The target is the putative lichenan-specific phosphotransferase enzyme IIA component from bacteria.

Target sequence: MIKMTEEMEMICFQLIANSGAAKSAYLEALELAKTGQKQAAQAKLDEAEECFVLAHQVHSELIQKEASGQQTPVSLLLMHAEDQMASVEVVQLLVRELMAVHQAK

Starting minibinder sequence: GIIEQIFIAIGQLFATLDDIMYLNYQRQQAQEEAEKGGKKAAKKAKELLKEIMRLRKKFGELDQLLEKLLKQARKDGSLANFAFNN

Predicted starting complex, target first:
Amino acid sequence: MIKMTEEMEMICFQLIANSGAAKSAYLEALELAKTGQKQAAQAKLDEAEECFVLAHQVHSELIQKEASGQQTPVSLLLMHAEDQMASVEVVQLLVRELMAVHQAK
Amino acid sequence: GIIEQIFIAIGQLFATLDDIMYLNYQRQQAQEEAEKGGKKAAKKAKELLKEIMRLRKKFGELDQLLEKLLKQARKDGSLANFAFNN
Repeated sequence: MIKMTEEMEMICFQLIANSGAAKSAYLEALELAKTGQKQAAQAKLDEAEECFVLAHQVHSELIQKEASGQQTPVSLLLMHAEDQMASVEVVQLLVRELMAVHQAK
Repeated sequence: GIIEQIFIAIGQLFATLDDIMYLNYQRQQAQEEAEKGGKKAAKKAKELLKEIMRLRKKFGELDQLLEKLLKQARKDGSLANFAFNN
């Protein structure tokens, strides 16, 4: 019996909301750095990192639950949430290193 | 060069994600059949999850490789050179 569909939907919305907010903030931070706005860029980067940590924590809990053999439902919503999380992990790495390049000039 | 290796790693990360998404689609179908009483489908869903977990580990390894390549490219100046000449 699949339990607590409402709970899983809330987890997926948290993943999507936080990963989306992080991705948007990372990209904005990079644009601010490219235009020489160093303090604003750093502030936006800190905002992005905060959202990223929240999304990553929730995603890690889902991964651990599945690794323990617990049967979790699969849905288009969950697949979208995981896609968003994976893409923001790549964006985080690219933005952090590219910002370091721009902030150093 | 290192910039080419970075783009290859990025491509491999997203290819791995595509594989995970395709397997999750198949897992969803197997779970739906298992809820109707299909024992073979229940076994298939578990096997698909094991492969997805293997691919998640691969994704993590590629993520670590990308981080290493980016830091190396920043350290030797090739990342700055690419960023400012493209």

Every structure and outcome here is computed, not measured in an assay.

Does F14I/E67D leave the starting design's binding unchanged?

Prediction: No, computed binding drops sharply. In the starting binder, F14 on helix 1 rests against target S87 and V90, and E67 on helix 2 lies against target L93. The candidate cannot be placed reliably on the target, and either substitution could be responsible.

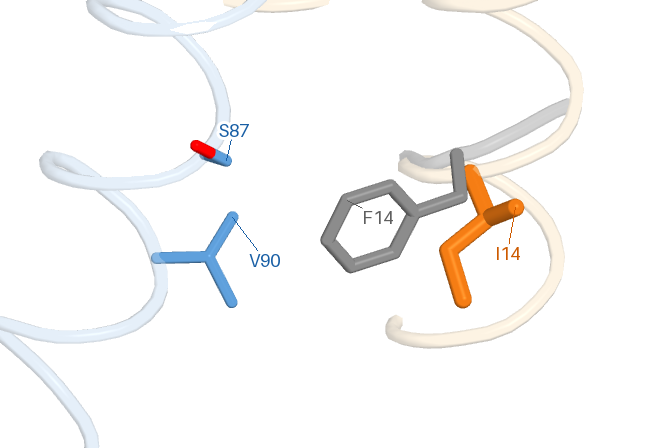
F14I laid onto the earlier pose, with the old side chain gray, the new one orange, and target S87 and V90 blue. Each close-up shows one of several predicted models, with close polar atoms joined by dashes; the text counts only contacts that most of the models share.

Does F14V on its own raise binding?

Prediction: It doesn't; predicted binding is far lower. Again, no dependable complex emerges. Valine is hydrophobic too, but is probably too small to cover target S87 and V90 as the phenylalanine ring does.

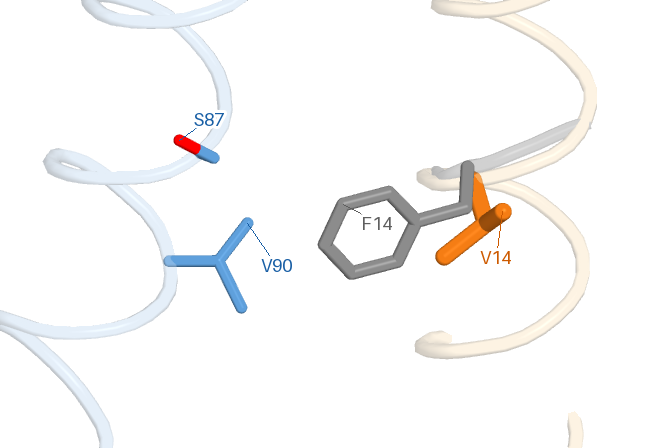
F14V laid onto the earlier pose, beside target S87 and V90.

Does the binder hold the target better with A80L?

Prediction: No, it is expected to bind much worse. Binder A80, on helix 3, only grazes target V101, and with leucine the binding arrangement becomes uncertain. So slight a contact does not explain so large a loss.

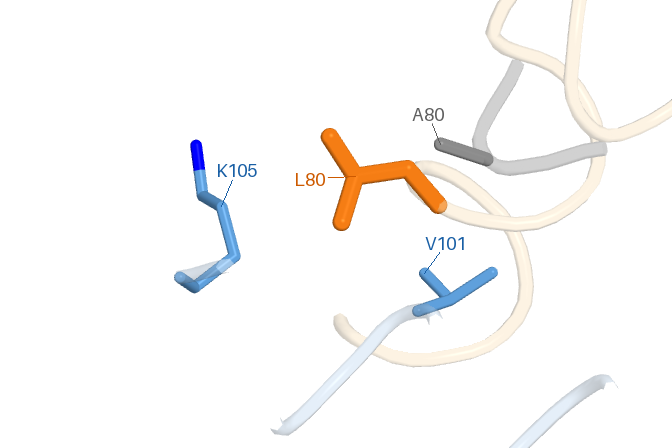
A80L near target V101 and K105.

Would the D63L candidate bind more poorly than the best design so far?

Prediction: No, its modelled binding is far stronger. Binder D63, on helix 2, puts a negative charge close to the negative target E89. Leucine instead fits against target E89 and L93, probably relieving repulsion while adding nonpolar contact. D63L is carried forward.

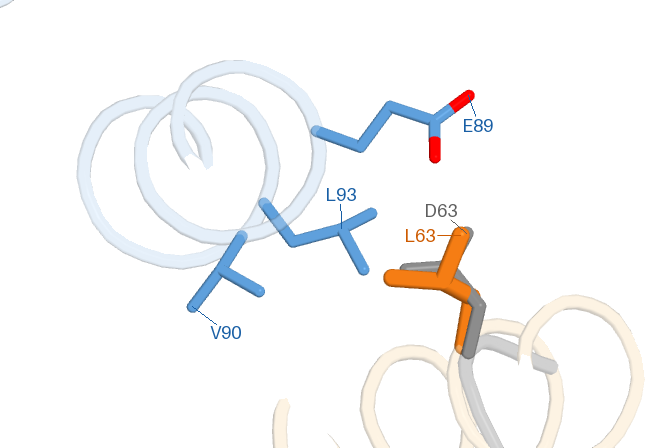
D63L with target E89, V90 and L93.

Does R56L tend to improve or spoil binding?

Prediction: It spoils computed binding badly. Binder R56, on helix 2, leans on target I63 and forms salt bridges with target E66 and E82. Leucine can pair with neither acid, which likely explains why no convincing complex remains.

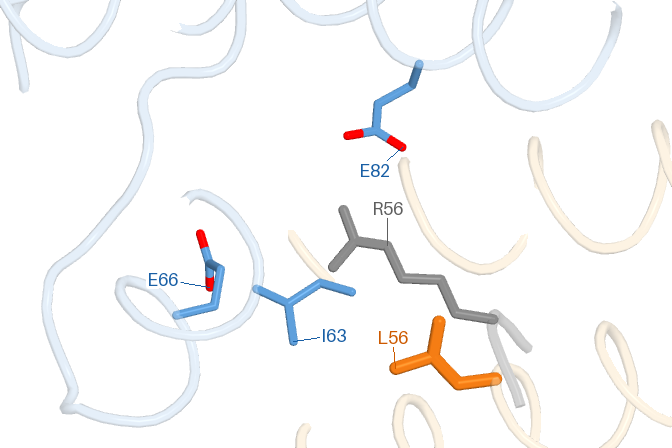
R56L among target I63, E66 and E82.

Is Q28I/A80M an improvement on the best design so far?

Prediction: No, it is roughly equal and is not kept. On helix 1, binder Q28 hydrogen-bonds to the backbone of target V74, whereas isoleucine simply sits against target V74 and S75. Binder M80 makes fuller contact with target V101 than alanine does. Gains and losses may cancel, and the tolerance of methionine suggests that size alone is not the trouble with A80L.

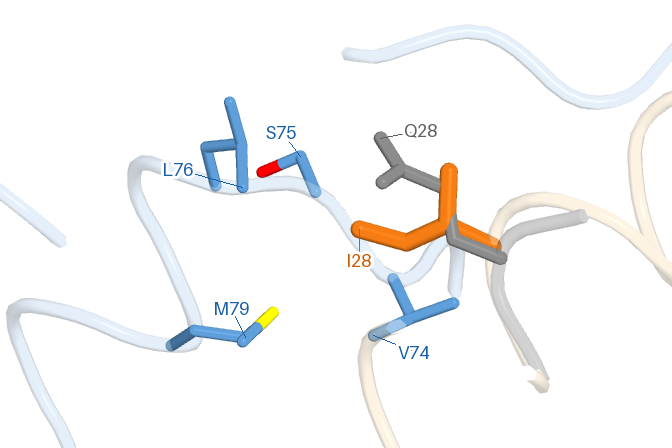
Q28I beside target V74, S75, L76 and M79.

Does N24W/L70R leave binding where it is?

Prediction: No, predicted binding falls steeply, and the binder docks differently. Binder position 24 leaves target V74 and M79 for F13, L76 and L77. Binder L70 touches target L93, L94 and E97, but arginine keeps only L93. A bulky ring on helix 1 or a charge in this largely nonpolar patch could each upset the fit.

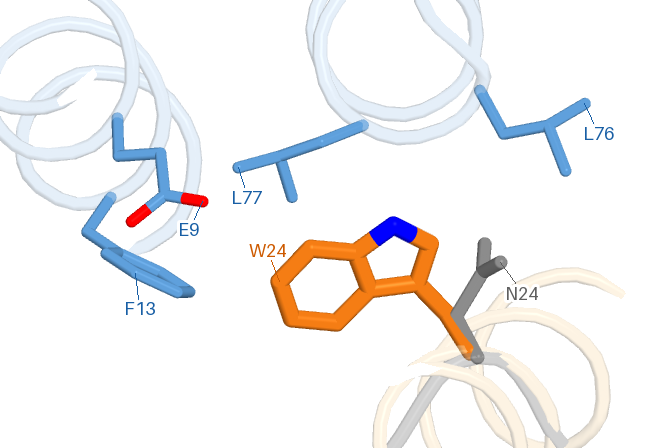
N24W with target E9, F13, L76 and L77, the old binder laid onto the new pose.

Does R27Q/A83V strengthen binding?

Prediction: It does; computed binding rises. Binder R27 forms a salt bridge with target E66, hydrogen-bonds to T72 and touches V74, and glutamine trades all this for a hydrogen bond to target Q71. Binder V83, like the alanine before it, only brushes the target. Contacts also rearrange along helix 1, so neither substitution can take sole credit. Both join D63L in the best design so far.

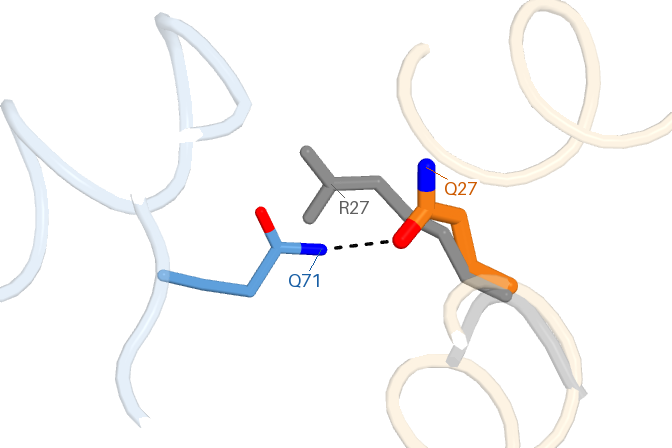
R27Q with target Q71, the old binder laid onto the new pose.

Is binding better with L17H/E35K?

Prediction: No, it is modelled as about the same, and the pair is set aside. Binder L17 lies against target E82 and D83, while histidine hydrogen-bonds to D83 and touches E82 and A86. Binder K35 gains a hydrogen bond to target Q71, where glutamate has no stable partner. Losses elsewhere, including binder M21's contacts with target L78 and M79, may offset these bonds.

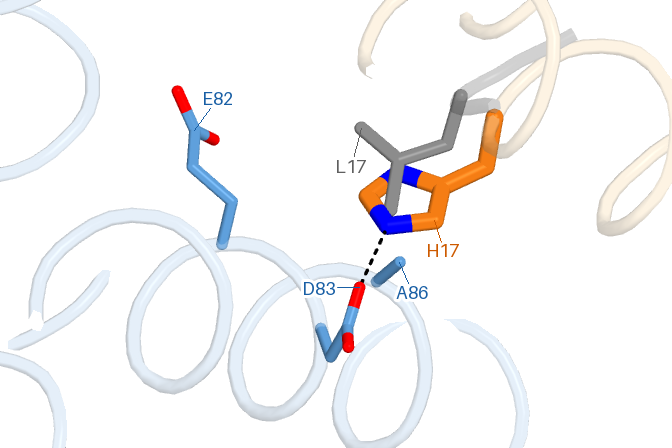
L17H beside target E82, D83 and A86.

Does the R74Y candidate bind more weakly than the best design so far?

Prediction: Yes, weaker binding is expected. On helix 2, tyrosine keeps the arginine's contacts with target A100 and V101 but gives up its salt bridge to target E97. That missing charge pair is a plausible cause.

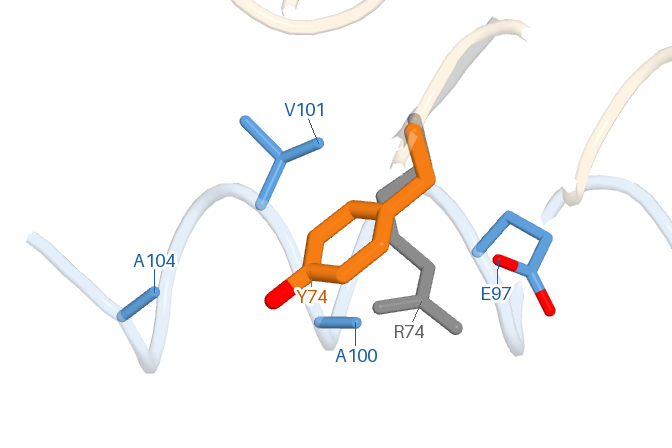
R74Y with target E97, A100, V101 and A104.

Does E32I help or hurt binding?

Prediction: It hurts predicted binding. Binder E32 touches target M1, and isoleucine touches the neighbouring I2 instead. That swap explains little, though binder Q27 and Q28 also lose their hold on target Q71, which may matter more.

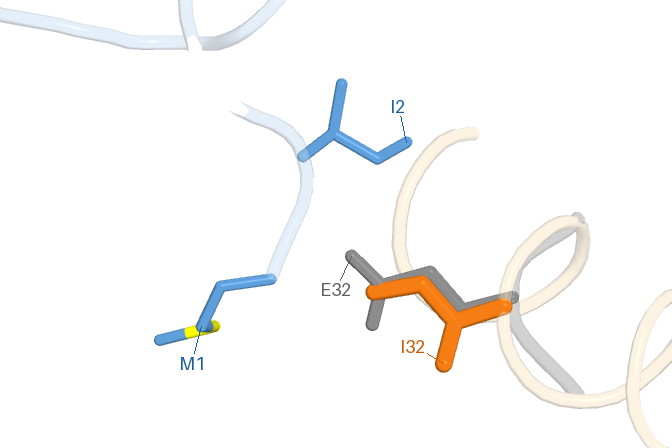
E32I near target M1 and I2.

Is Q28W a step up from the best design so far?

Prediction: No, it is a step backward. Binder Q28 hydrogen-bonds to the backbone of target T72 and V74, in a loop. Tryptophan still lies against that loop at Q71 and V74 but makes neither bond, suggesting that a large ring does not make up for them.

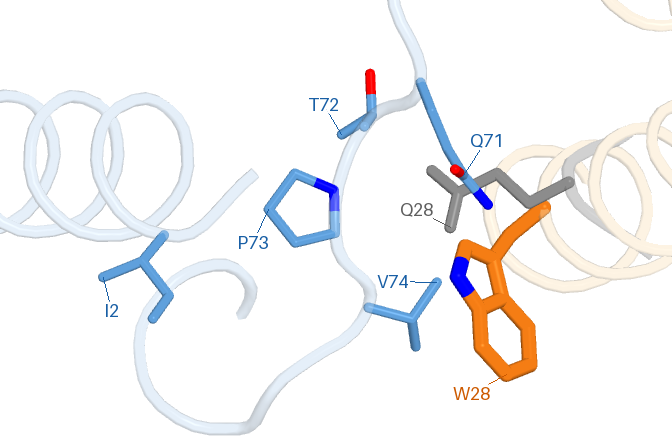
Q28W with target I2, Q71, T72, P73 and V74.

Is binding unchanged by Y25S/A80V?

Prediction: No, modelled binding goes far down. Binder Y25 only skims target V74, and serine only skims target M79, while binder V80 firms up the faint contact with target V101. The whole binder shifts, and its F14 loses target A86 and S87. The shift may be the real cost, but it cannot be traced to either substitution alone.

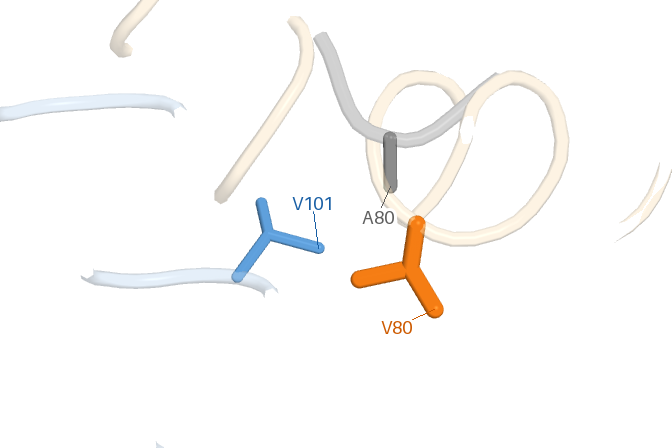
A80V beside target V101.

Does I20S/L63R raise binding?

Prediction: It doesn't; computed binding is much lower. Binder position 20 loses its faint touch on target E66. Binder R63 lies against target E89, as leucine does, and also against L93, but forms no salt bridge despite the neighbouring acid. These contacts do not explain the size of the drop or show which substitution causes it.

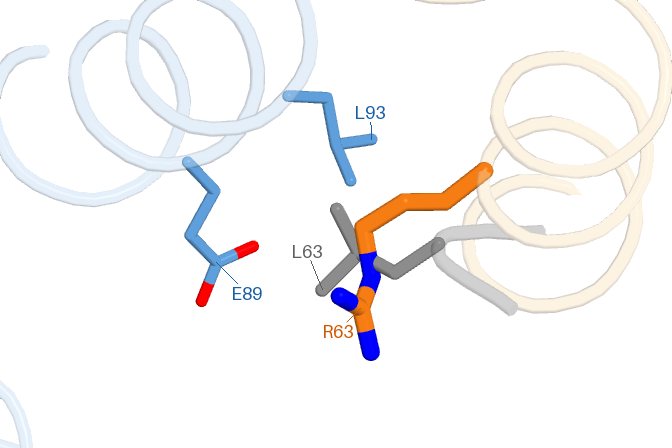
L63R with target E89 and L93.

Does the binder grip the target better with L17F/N24Y?

Prediction: No, its predicted grip is worse. Binder F17 keeps leucine's contacts with target E82 and D83 and adds A86, while binder Y24 preserves asparagine's hydrogen bond to target E66. However, binder I10, F14 and M21 lose contact with target V90, A86 and L78, respectively. The larger rings may fit at their neighbours' expense.

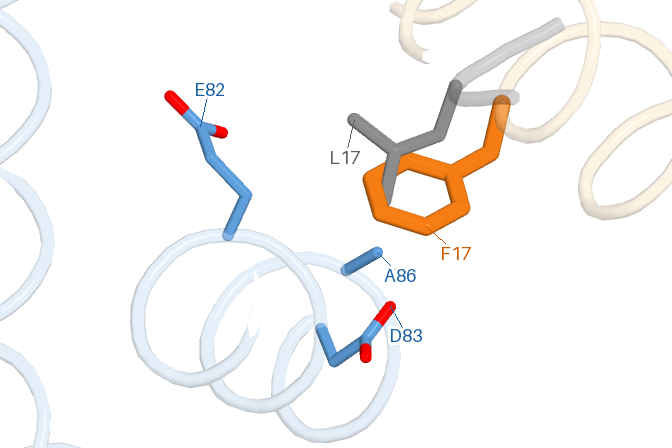
L17F beside target E82, D83 and A86.

Would the V83E candidate bind more poorly than the best design so far?

Prediction: No, expected binding is comparable, so valine stays. Binder V83 hardly reaches target L98 and H102. Glutamate contacts both, hydrogen-bonds to H102 and forms a salt bridge with target K34. The cost of drawing a charged group away from water may cancel these gains.

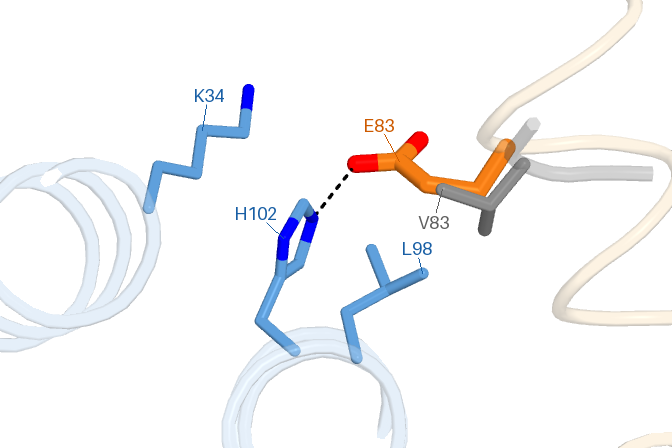
V83E among target K34, L98 and H102.

Does N24R/R74Y tend to improve or spoil binding?

Prediction: It improves computed binding, and both substitutions are kept. Where binder N24 hydrogen-bonds to target E66, arginine forms salt bridges with target E66 and E82 and lies along V74 and M79. Binder Y74 again touches target A100 and V101 without the bridge to E97. Since R74Y alone makes the same design worse, the gain appears to come from N24R, whose long, positive side chain suits the pair of acids.

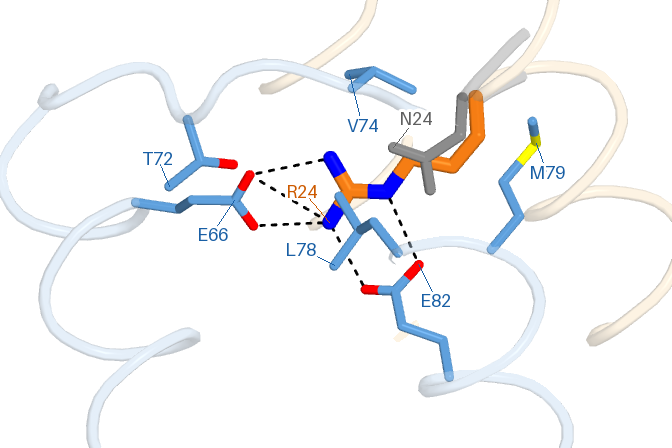
N24R with target E66, V74, M79 and E82, the old binder laid onto the new pose.

Does Q31M/F59M improve on the best design so far?

Prediction: No, it ranks lower. Binder Q31 hydrogen-bonds to the backbone of target T72 and V74, while methionine only rests against target I2, Q71 and V74. Binder F59 sits against target A86, which its replacement scarcely reaches. Either loss could contribute.

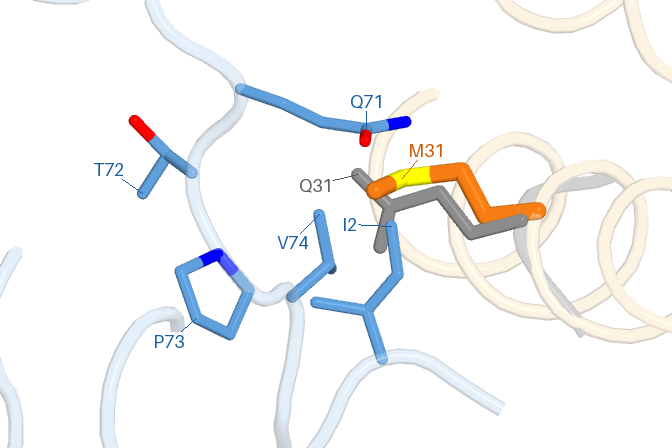
Q31M with target I2, Q71, T72, P73 and V74.

Does Q31E/F59L leave binding unchanged?

Prediction: No, predicted binding falls a long way. Binder E31 keeps the backbone bond to target V74 but loses the one to T72, probably because a charged glutamate can accept hydrogen bonds but cannot donate them. Binder L59 lets go of target A86, and binder R56 loses its salt bridge to target E66. The effects of the two substitutions cannot be separated.

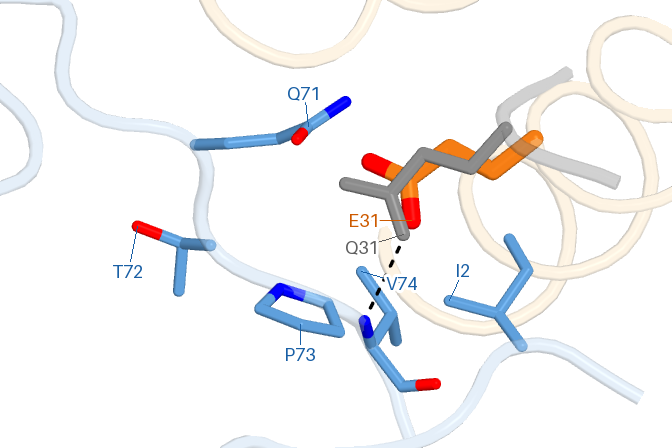
Q31E with target I2, Q71, T72, P73 and V74.

The best design overall carries N24R/R27Q/D63L/R74Y/A83V. It ranks far above the start, and its interface is predicted with confidence.

Final sequence: GIIEQIFIAIGQLFATLDDIMYLRYQQQQAQEEAEKGGKKAAKKAKELLKEIMRLRKKFGELLQLLEKLLKQAYKDGSLANFVFNN

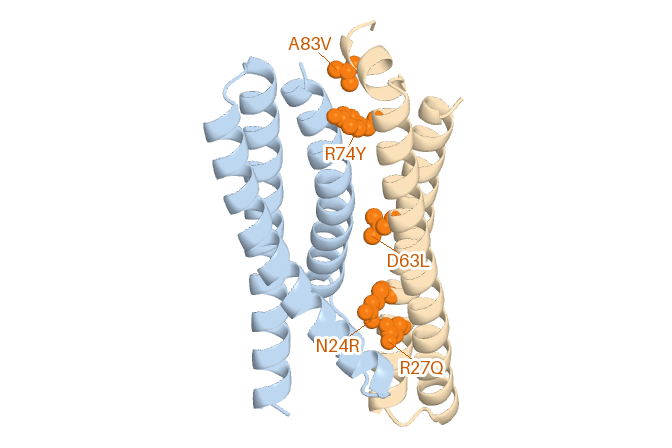
The final complex, with the target pale blue, the binder pale orange and side chains that differ from the start as orange spheres.

Against this target, the predictions favor a hydrophobic face along the target helix that bears A86, V90, L93, L94 and V101. Binder F14, L17, F59, L63 and L70 supply much of it, with L79 and F84 continuing it on helix 3. The clearest evidence is for phenylalanine over valine at binder position 14, and for leucine over aspartate at 63, next to target E89.

At target E66 and E82, the predictions favor positive charge, delivered by arginines at binder positions 24 and 56. Along the target loop from Q71 to V74, they favor glutamines that can hydrogen-bond to the backbone, as at binder positions 28 and 31, although the evidence for 31 comes only from paired substitutions. Binder Q27 and V83 are likewise supported only as a pair, and Y74 looks like a passenger, since arginine there ranks higher in the direct comparison.

The binder choices that the predictions argue against are shrinking F14, removing the charge of R56, placing an acid at 63, and using tryptophan at 28, isoleucine at 32 or leucine at 80. They also caution against chasing extra contacts, especially when these come at the cost of the ones already in place.